The target is a DUF5659 domain-containing protein from Spirochaetia.

Target sequence: MEERVITTDLYEGAYYLCRGAQLANVAGKKWNGKIACELTFSSPQMAELQISFFKGEALVNLLTFRRMFGQVHALTYKEKRRCQNILKNGGSL

Starting antibody Fv, numbered sequentially along each chain: VH: DVQLKQSGSSLVQPSQSLSVTCTVSGFLLIVSFIHWVRQSPGKGLEWLGVILPNGNTYYNAAFISRLSITKDNSKSQVFFKMNSLQARDTAIYYCARGLQYTESLGAMDYWGQGTSVTVSS VL: DIQVTQTPSSLSASLGGKVTITCKTSQDIKKELAWYQHKPGKGPRLLIHYASRLQPGIPSRFSGSGSGRDYSFSISNLEPEDIATYYCLQYHSDSTFGGGTKLEIK

Structure prediction before any mutation:
């Protein structure tokens, strides 16, 4: 059974990718006048992964993490740019 | 048995600060979203802000200059502080847990009992 | 900021009857709308989220529907304990409550 976790934290997201979770959605939302990129991850283990990250029990290969952070950062940047263009043109997210 | 227990009612002088502590049990604060909402006689329910698992916050723009939400995961406590209270801030203040394992930051399932705050005029 | 217009502001209905409350939003909120019941002296109670998903333990006589900018909430077979104020909440961005609907039983 797939579990889901939503986060706006790129480090948390990179960790989930390192552990084989799937990035199920990237969505920019307007929060307090700023664009927050909501990342939704899915895996049978999302609750376990989330707890391990926040308890400081998350161990990853450093080079793998660097690559996963780069991927999350790039997707977040792309989504933020898309949202900025929509807002510039008077649209709604 | 999910519970959010709030600190008791306050009478506050104008321009002073409000502090409310929300102590949670039956779930892990460290992975949870905690929202704050107030109910005032003239406006009904009003969303104030949310603290995320990583400690980041989003505040209602009308309150951002005077609102601070923090937490201590080891104590299962969330701290709400609002400065510069005036008569219009008289309300019942609630903490509430965000829905778990969803695709959204914003809906709330369990609420505290409320903290009644009166600002003398 | 997303504006939410909740109608009506008050309702009076008979036991066993049905009422419908609506919320309209200033933009498409992609079904990210919840319905709450609020009684004096208690915290609000979540009834429905994602427009139509009934929370566990909530009776099926409560229902919700809608999409885009237009959302409805209904209570059928009204009971005395349904006397409350009902609110919608959009949680697509910068969460906003509707103005509320006070339900009375005549």
């Amino acid at each position: 059974m797939e579990e889901r976790v939503i986060t706006t934290d790129l480090y948390e997201g990179a960790y989930y990718l390192c552990r084989g979770a799937q990035l199920a959605n990237v969505a920019g939302k307007k929060w307090n006048g700023k664009i927050a990129c909501e990342l939704t991850f899915s895996s049978p283990q999302m609750a376990e992964l989330q707890i391990s990250f926040f308890k400081g029990e998350a161990l990853v290969n450093l080079l793998t993490f660097r690559r996963m952070f780069g991927q999350v950062h790039a997707l977040t940047y792309k989504e933020k740019r898309r949202c900025q263009n929509i807002l510039k043109n008077g649209g709604s997210l | 048995d999910v519970q959010l227990k709030q600190s008791g009612s306050s009478l506050v002088q104008p321009s002073q600060s409000l502090s409310v502590t929300c102590t949670v049990s039956g779930f892990l604060l460290i992975v949870s979203f905690i929202h704050w909402v107030r109910q005032s006689p003239g406006k009904g329910l009003e969303w104030l802000g949310v603290i995320l698992p990583n400690g980041n916050t989003y505040y209602n723009a009308a309150f951002i200059s005077r609102l601070s939400i923090t937490k201590d995961n080891s104590k299962s406590q969330v701290f709400f502080k609002m400065n510069s209270l005036q008569a219009r801030d008289t309300a019942i203040y609630y903490c509430a847990r965000g829905l778990q394992y969803t695709e959204s930051l914003g809906a709330m399932d369990y609420w505290g009992q409320g903290t009644s705050v009166t600002v003398s005029s | 900021d997303i504006q939410v217009t909740q109608t009506p502001s008050s309702l009076s209905a008979s036991l066993g009857g049905k009422v419908t409350i609506t919320c309209k939003t200033s933009q498409d909120i992609k079904k990210e709308l919840a319905w709450y019941q609020h009684k004096p002296g208690k915290g609000p109670r979540l009834l429905i989220h994602y427009a139509s998903r009934l929370q566990p333990g909530i009776p099926s006589r409560f229902s919700g529907s809608g999409s885009g900018r237009d959302y409805s909430f209904s209570i059928s077979n009204l009971e005395p304990e349904d006397i409350a104020t009902y609110y919608c909440l959009q949680y697509h961005s910068d969460s906003t409550f509707g103005g509320g609907t006070k339900l009375e039983i005549k």

All structures, and all verdicts on whether a change helped, hurt or preserved binding, were computed rather than measured.

## Round 1: heavy 101 and light 93

Heavy Y101E/light S93A was predicted to bind far worse than the starting design. In CDR-H3, Y101 had rested against target V5 and A47, while S93 in CDR-L3 had touched target K30. The variant could not be placed reliably on the target. Putting a charge against a nonpolar patch may have been costly, but either substitution could have been responsible.

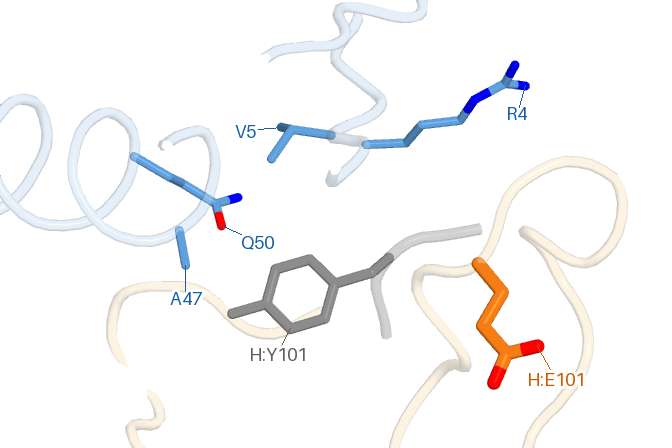
Heavy Y101E, laid onto the earlier pose near target R4, V5, A47 and Q50, with the old side chain gray, the new one orange and target residues blue. Throughout, dashed lines are the polar contacts of just the one model drawn; the discussion ignores those that don't recur across predictions.

## Round 2: heavy 101

Heavy Y101F was predicted to bind better and became the running best. The ring kept its contact with target A47, though it lost the one with V5. Phenylalanine is tyrosine without the hydroxyl, so this nonpolar spot may have suited a ring with no polar group to satisfy.

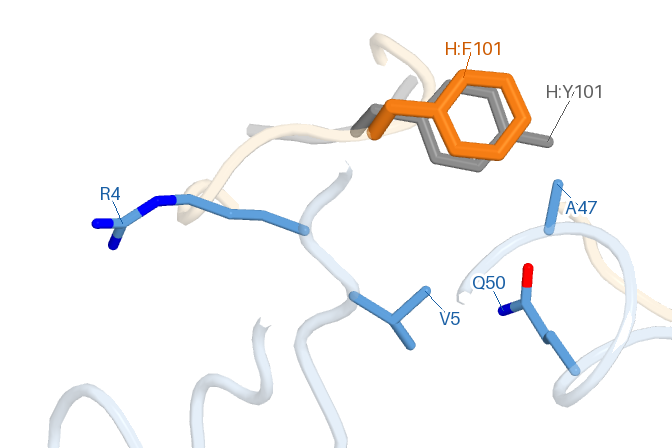
Heavy Y101F with target R4, V5, A47 and Q50.

## Round 3: light 91

With light Y91N, the design was predicted to bind worse than the running best. This CDR-L3 tyrosine had only grazed target W31, and asparagine only grazed target K29. The heavy Y59 backbone even gained a hydrogen bond to target N32. These contacts did not explain the decline; the ring may have supported the antibody's own loops.

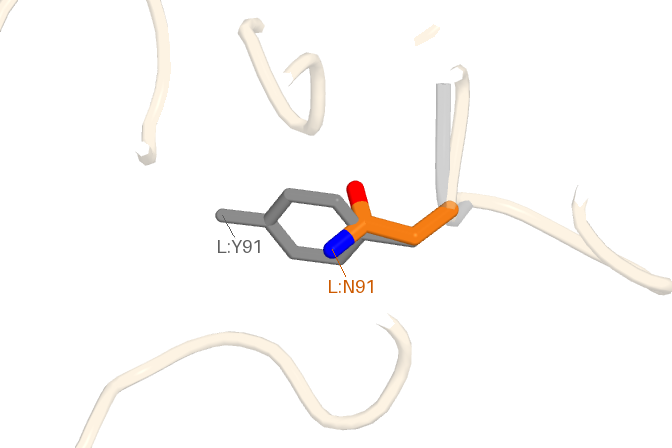
Light Y91N, with no target residue close enough to be drawn.

## Round 4: heavy 105 and light 93

Heavy L105I/light S93F was predicted to bind worse. Like leucine, I105 in CDR-H3 lay against target I6, W31 and E38, and it added a backbone hydrogen bond to E38. Light F93 touched target K30 and L93 but lacked serine's hydrogen bond to the K30 backbone. Heavy V31 also lost contact with target F54. The added contacts may not have repaid these losses.

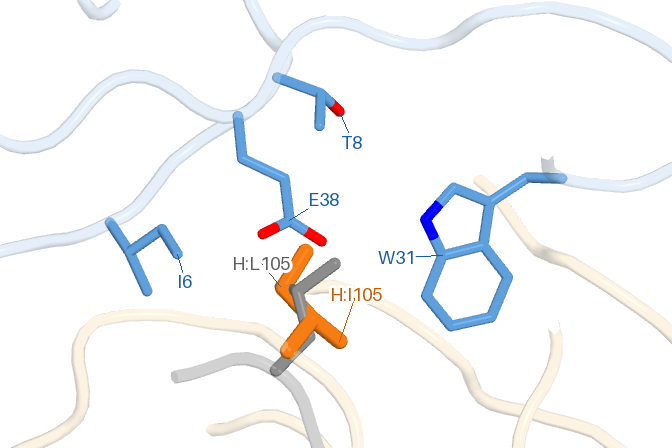
Heavy L105I with target I6, T8, W31 and E38.

## Round 5: heavy 103 and 104

The CDR-H3 pair heavy E103I/S104L was also predicted to bind worse. E103 had skimmed target R4, I6 and T40, whereas isoleucine skimmed only I6. L104 settled against I6, which serine had hardly reached, but light H92 lost its packing on target K29. Removing a negative charge near R4 was one possible cost, though it was not isolated.

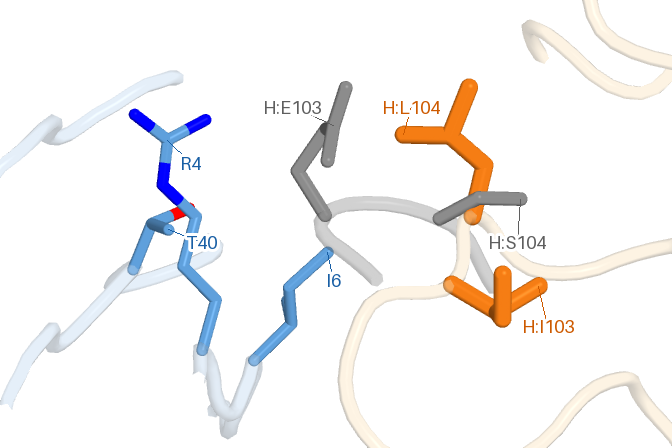
Heavy E103I/S104L with target R4, I6 and T40.

## Round 6: heavy 58

Heavy Y58T gave a design predicted to bind worse. The CDR-H2 tyrosine had spanned W31 and A36 in the target's strands, and threonine reached only W31. Light K30 also lost its hydrogen bond to the backbone of target L93. The smaller side chain probably covered too little of this surface.

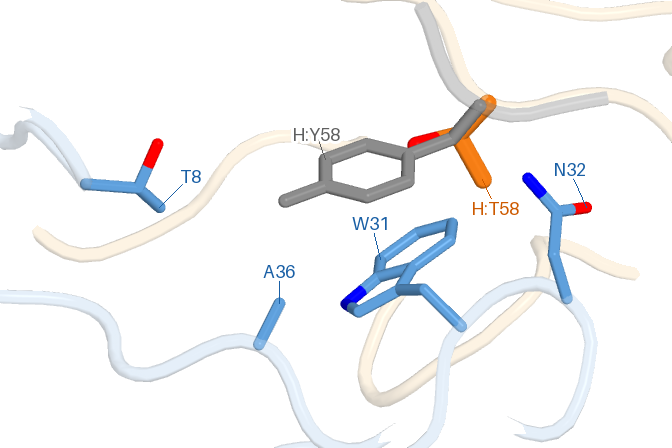
Heavy Y58T with target T8, W31, N32 and A36.

## Round 7: heavy 31

After heavy V31T, the antibody was predicted to bind worse. In CDR-H1, valine had lain against the helical target residues Q50, I51 and F54. Threonine kept Q50 and I51 and added a backbone hydrogen bond to Q50, but lost F54. Elsewhere, heavy I64 met target N32. Since threonine resembles valine with a hydroxyl replacing a methyl, the result suggested a preference for nonpolar contact here.

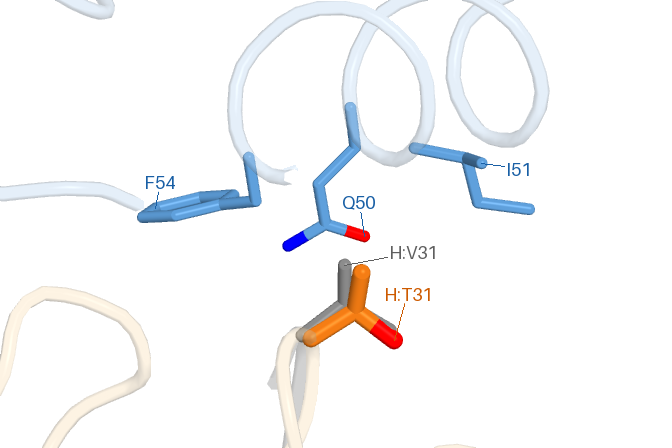
Heavy V31T with target Q50, I51 and F54.

## Round 8: heavy 58 and 59

Heavy Y58N/Y59H was predicted to bind far worse. N58 kept target W31, lost A36 and hydrogen-bonded to both the backbone and side chain of target N32. The backbones of heavy T57 and H59 also bonded to N32, which Y59 had only brushed.

Heavy L52 gained contact with target W31, but heavy W47 and light D94 lost theirs, and light H92 came off target K29. Extra hydrogen bonds on an exposed loop must compete with water, and they apparently could not offset the disturbed packing.

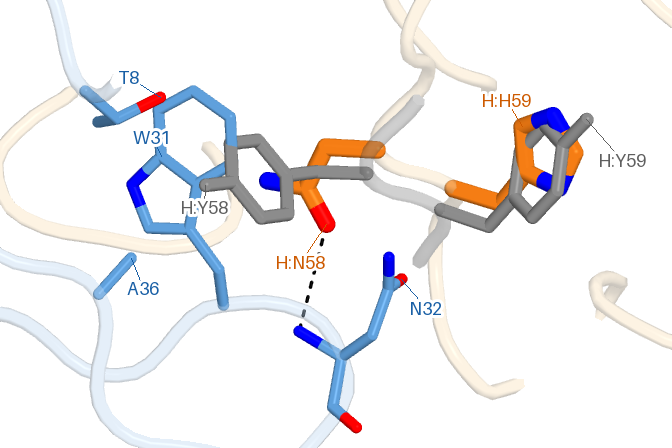
Heavy Y58N/Y59H with target T8, W31, N32 and A36.

## Round 9: heavy 53 and light 32

The combination heavy P53V/light E32N was predicted to bind worse. In CDR-H2, valine touched target F54 as proline had. In CDR-L1, neutral N32 could not maintain glutamate's salt bridge to target K29. Light K30 lost its bond to target L93, while the heavy Y59 backbone gained one to target N32. The broken charge pair was a plausible cause, although removing proline may also have loosened its loop.

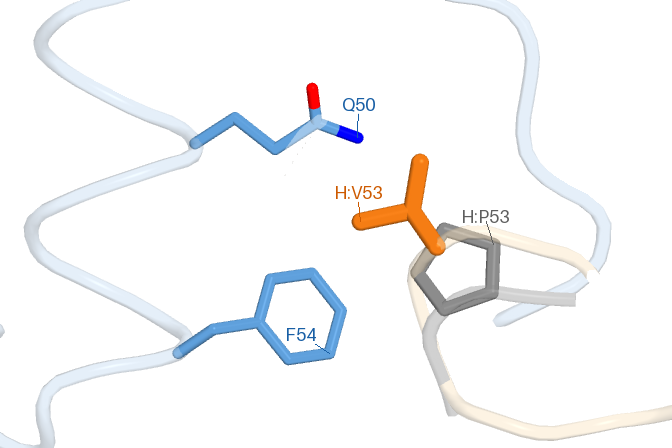
Heavy P53V with target Q50 and F54.

## Round 10: heavy 102 and light 91

Heavy T102D/light Y91I was predicted to bind worse as well. T102 in CDR-H3 had been in faint contact with target R4 and I6, and aspartate with I6 alone. Light 91 stayed at the fringe of target W31. Such small shifts left the result unexplained, though both designs lacking light Y91 had now fared worse.

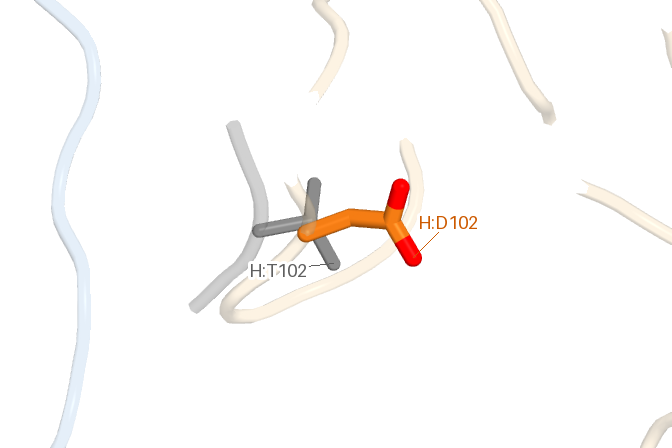
Heavy T102D, with no target residue near enough to appear.

## Round 11: heavy 30

On its own, heavy I30H was predicted to bind far worse. This CDR-H1 isoleucine had leaned on target F54, and with histidine no dependable complex emerged. A flat, polar ring may have been a poor substitute for an aliphatic side chain beside the helix.

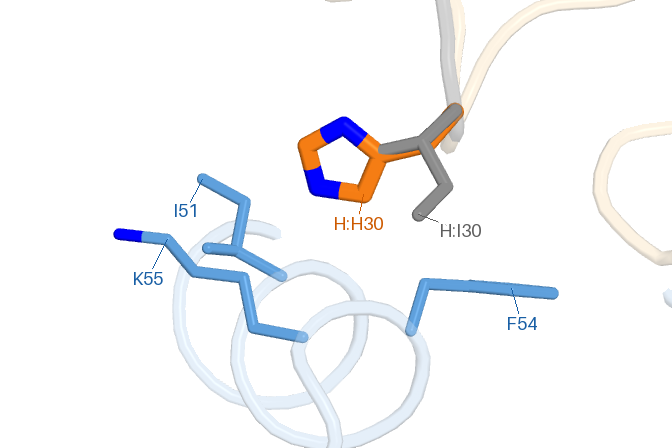
Heavy I30H with target I51, F54 and K55.

## Round 12: heavy 30

Heavy I30V was predicted to bind about as well as the running best, which kept I30. Valine, one carbon smaller, still touched target F54. Nonpolar character thus seemed to matter more here than that extra carbon.

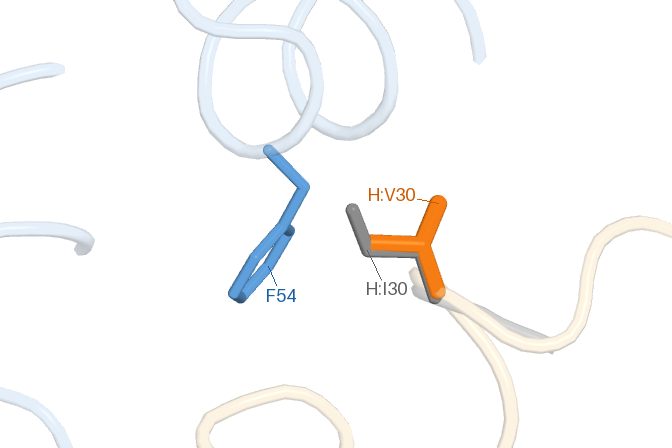
Heavy I30V with target F54.

## Round 13: heavy 58 and light 94

With heavy Y58V/light D94I, the design was predicted to bind far worse. Both original residues had touched target W31; Y58 had also covered A36, and D94 in CDR-L3 had hydrogen-bonded to the target N32 backbone. No trustworthy pose was found. Valine has less reach and isoleucine's side chain cannot hydrogen-bond, so both may have contributed.

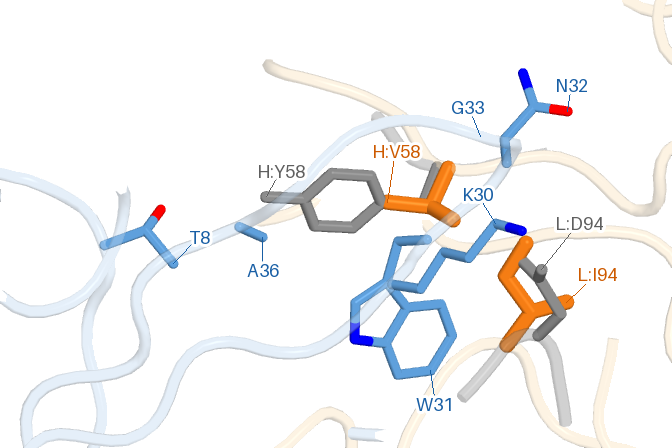
Heavy Y58V/light D94I, laid onto the earlier pose near target T8, K30, W31, N32, G33 and A36.

## Round 14: light 30

Light K30L was predicted to bind far worse. This CDR-L1 lysine had hydrogen-bonded to the backbone of target L93, the last residue of the modelled chain. Leucine's side chain cannot donate such a bond, and the variant's placement was uncertain. The lysine's charge or reach may have mattered too.

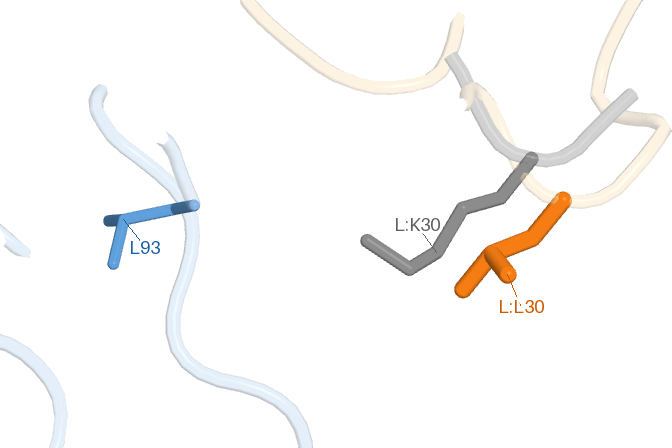
Light K30L with target L93.

## Round 15: heavy 30 and 103

Heavy I30L/E103D was predicted to bind better, and both substitutions joined Y101F in the running best. L30 reached target K55 as well as F54. Where glutamate had made only glancing contacts, D103 formed a salt bridge with target R4 and sat against T40. The shorter acid may have positioned its charge better, but either substitution could have driven the gain.

Heavy V31 lost target F54 and light K30 lost its bond to target L93, so neither contact appeared indispensable.

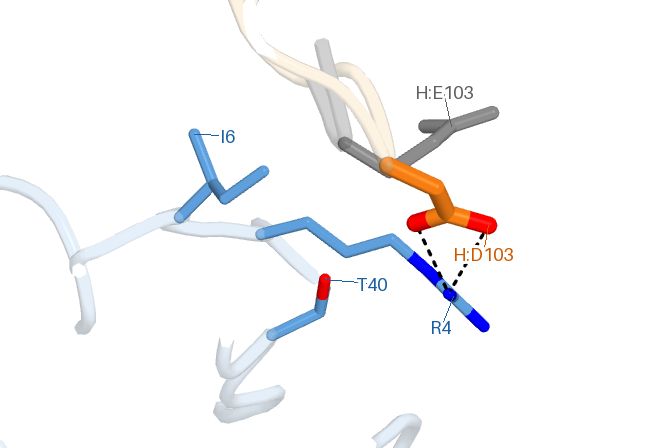
Heavy E103D with target R4, I6 and T40.

## Round 16: heavy 33 and 105

Heavy F33R/L105Y was predicted to bind far better and was carried into the running best. In CDR-H1, R33 largely gave up phenylalanine's contact with target I6. Y105 kept leucine's contacts with target I6 and E38, lost W31, and added hydrogen bonds to K29 and E38.

The backbones of heavy F101 and T102 now hydrogen-bonded to the backbone of target R4, and F101 regained target V5. Heavy Y58 lost target A36, and light S93 no longer packed on target K30. CDR-H3 seemed to have seated more closely along the target strand, although neither substitution was tested alone.

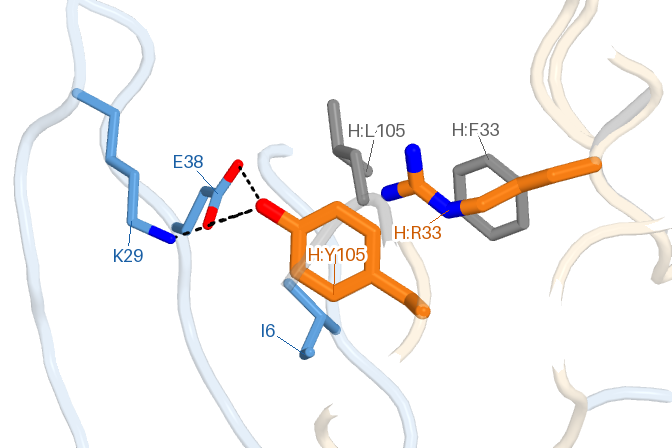
Heavy F33R/L105Y with target I6, K29 and E38, the old binder laid onto the new pose.

## Round 17: heavy 30 and 103

Heavy L30I/D103S was predicted to bind far worse than the running best. I30 held target F54 but lost K55. Serine gave up aspartate's packing and salt bridge with target R4, merely brushing I6 and K29, and light H92 lost its packing on target K29. Isoleucine had been tolerated earlier, which pointed toward the missing acid without proving it responsible.

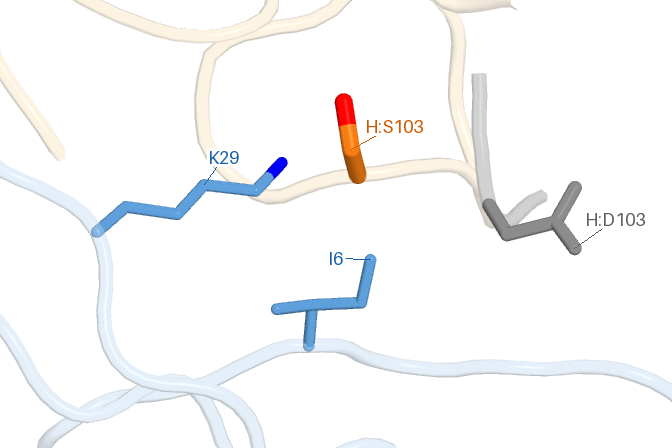
Heavy D103S with target I6 and K29, the old binder laid onto the new pose.

## What the predictions favor

The best design overall came from round 16 and carried heavy I30L/F33R/Y101F/E103D/L105Y. It was predicted to bind far better than the start, with a confidently modelled interface.

Final sequence: VH: DVQLKQSGSSLVQPSQSLSVTCTVSGFLLLVSRIHWVRQSPGKGLEWLGVILPNGNTYYNAAFISRLSITKDNSKSQVFFKMNSLQARDTAIYYCARGLQFTDSYGAMDYWGQGTSVTVSS VL: DIQVTQTPSSLSASLGGKVTITCKTSQDIKKELAWYQHKPGKGPRLLIHYASRLQPGIPSRFSGSGSGRDYSFSISNLEPEDIATYYCLQYHSDSTFGGGTKLEIK

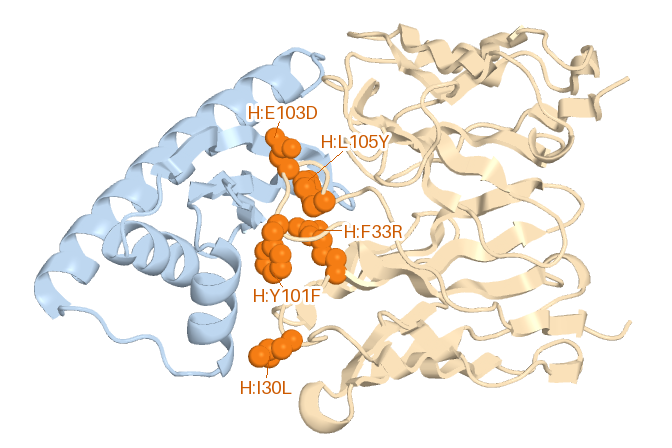
The final complex, with the target pale blue, the binder pale orange and side chains differing from the start as orange spheres.

Along the target's strands, the predictions favored a nonpolar ring at heavy 101 against V5 and helical A47, backbone pairing of heavy 101 and 102 with R4, and a short acid at heavy 103 for the R4 side chain. Tyrosine at heavy 105, introduced together with R33, both covered target I6 and hydrogen-bonded to K29 and E38.

Against the helical patch of target I51, F54 and K55, they favored aliphatic side chains at heavy 30 and 31. Around target W31 and N32, they favored keeping heavy W47, heavy Y58 and light D94. The light chain also supplied polar partners: E32 for target K29, S93 for the target K30 backbone, and K30 and H92 for the target L93 backbone.

The predictions argued against polar residues at heavy 30 or 31, smaller ones at heavy 58, and replacing light K30 or Y91. Paired substitutions that removed the acids at heavy 103, light 32 or light 94 also fared worse, and added hydrogen bonds did not by themselves ensure better predicted binding.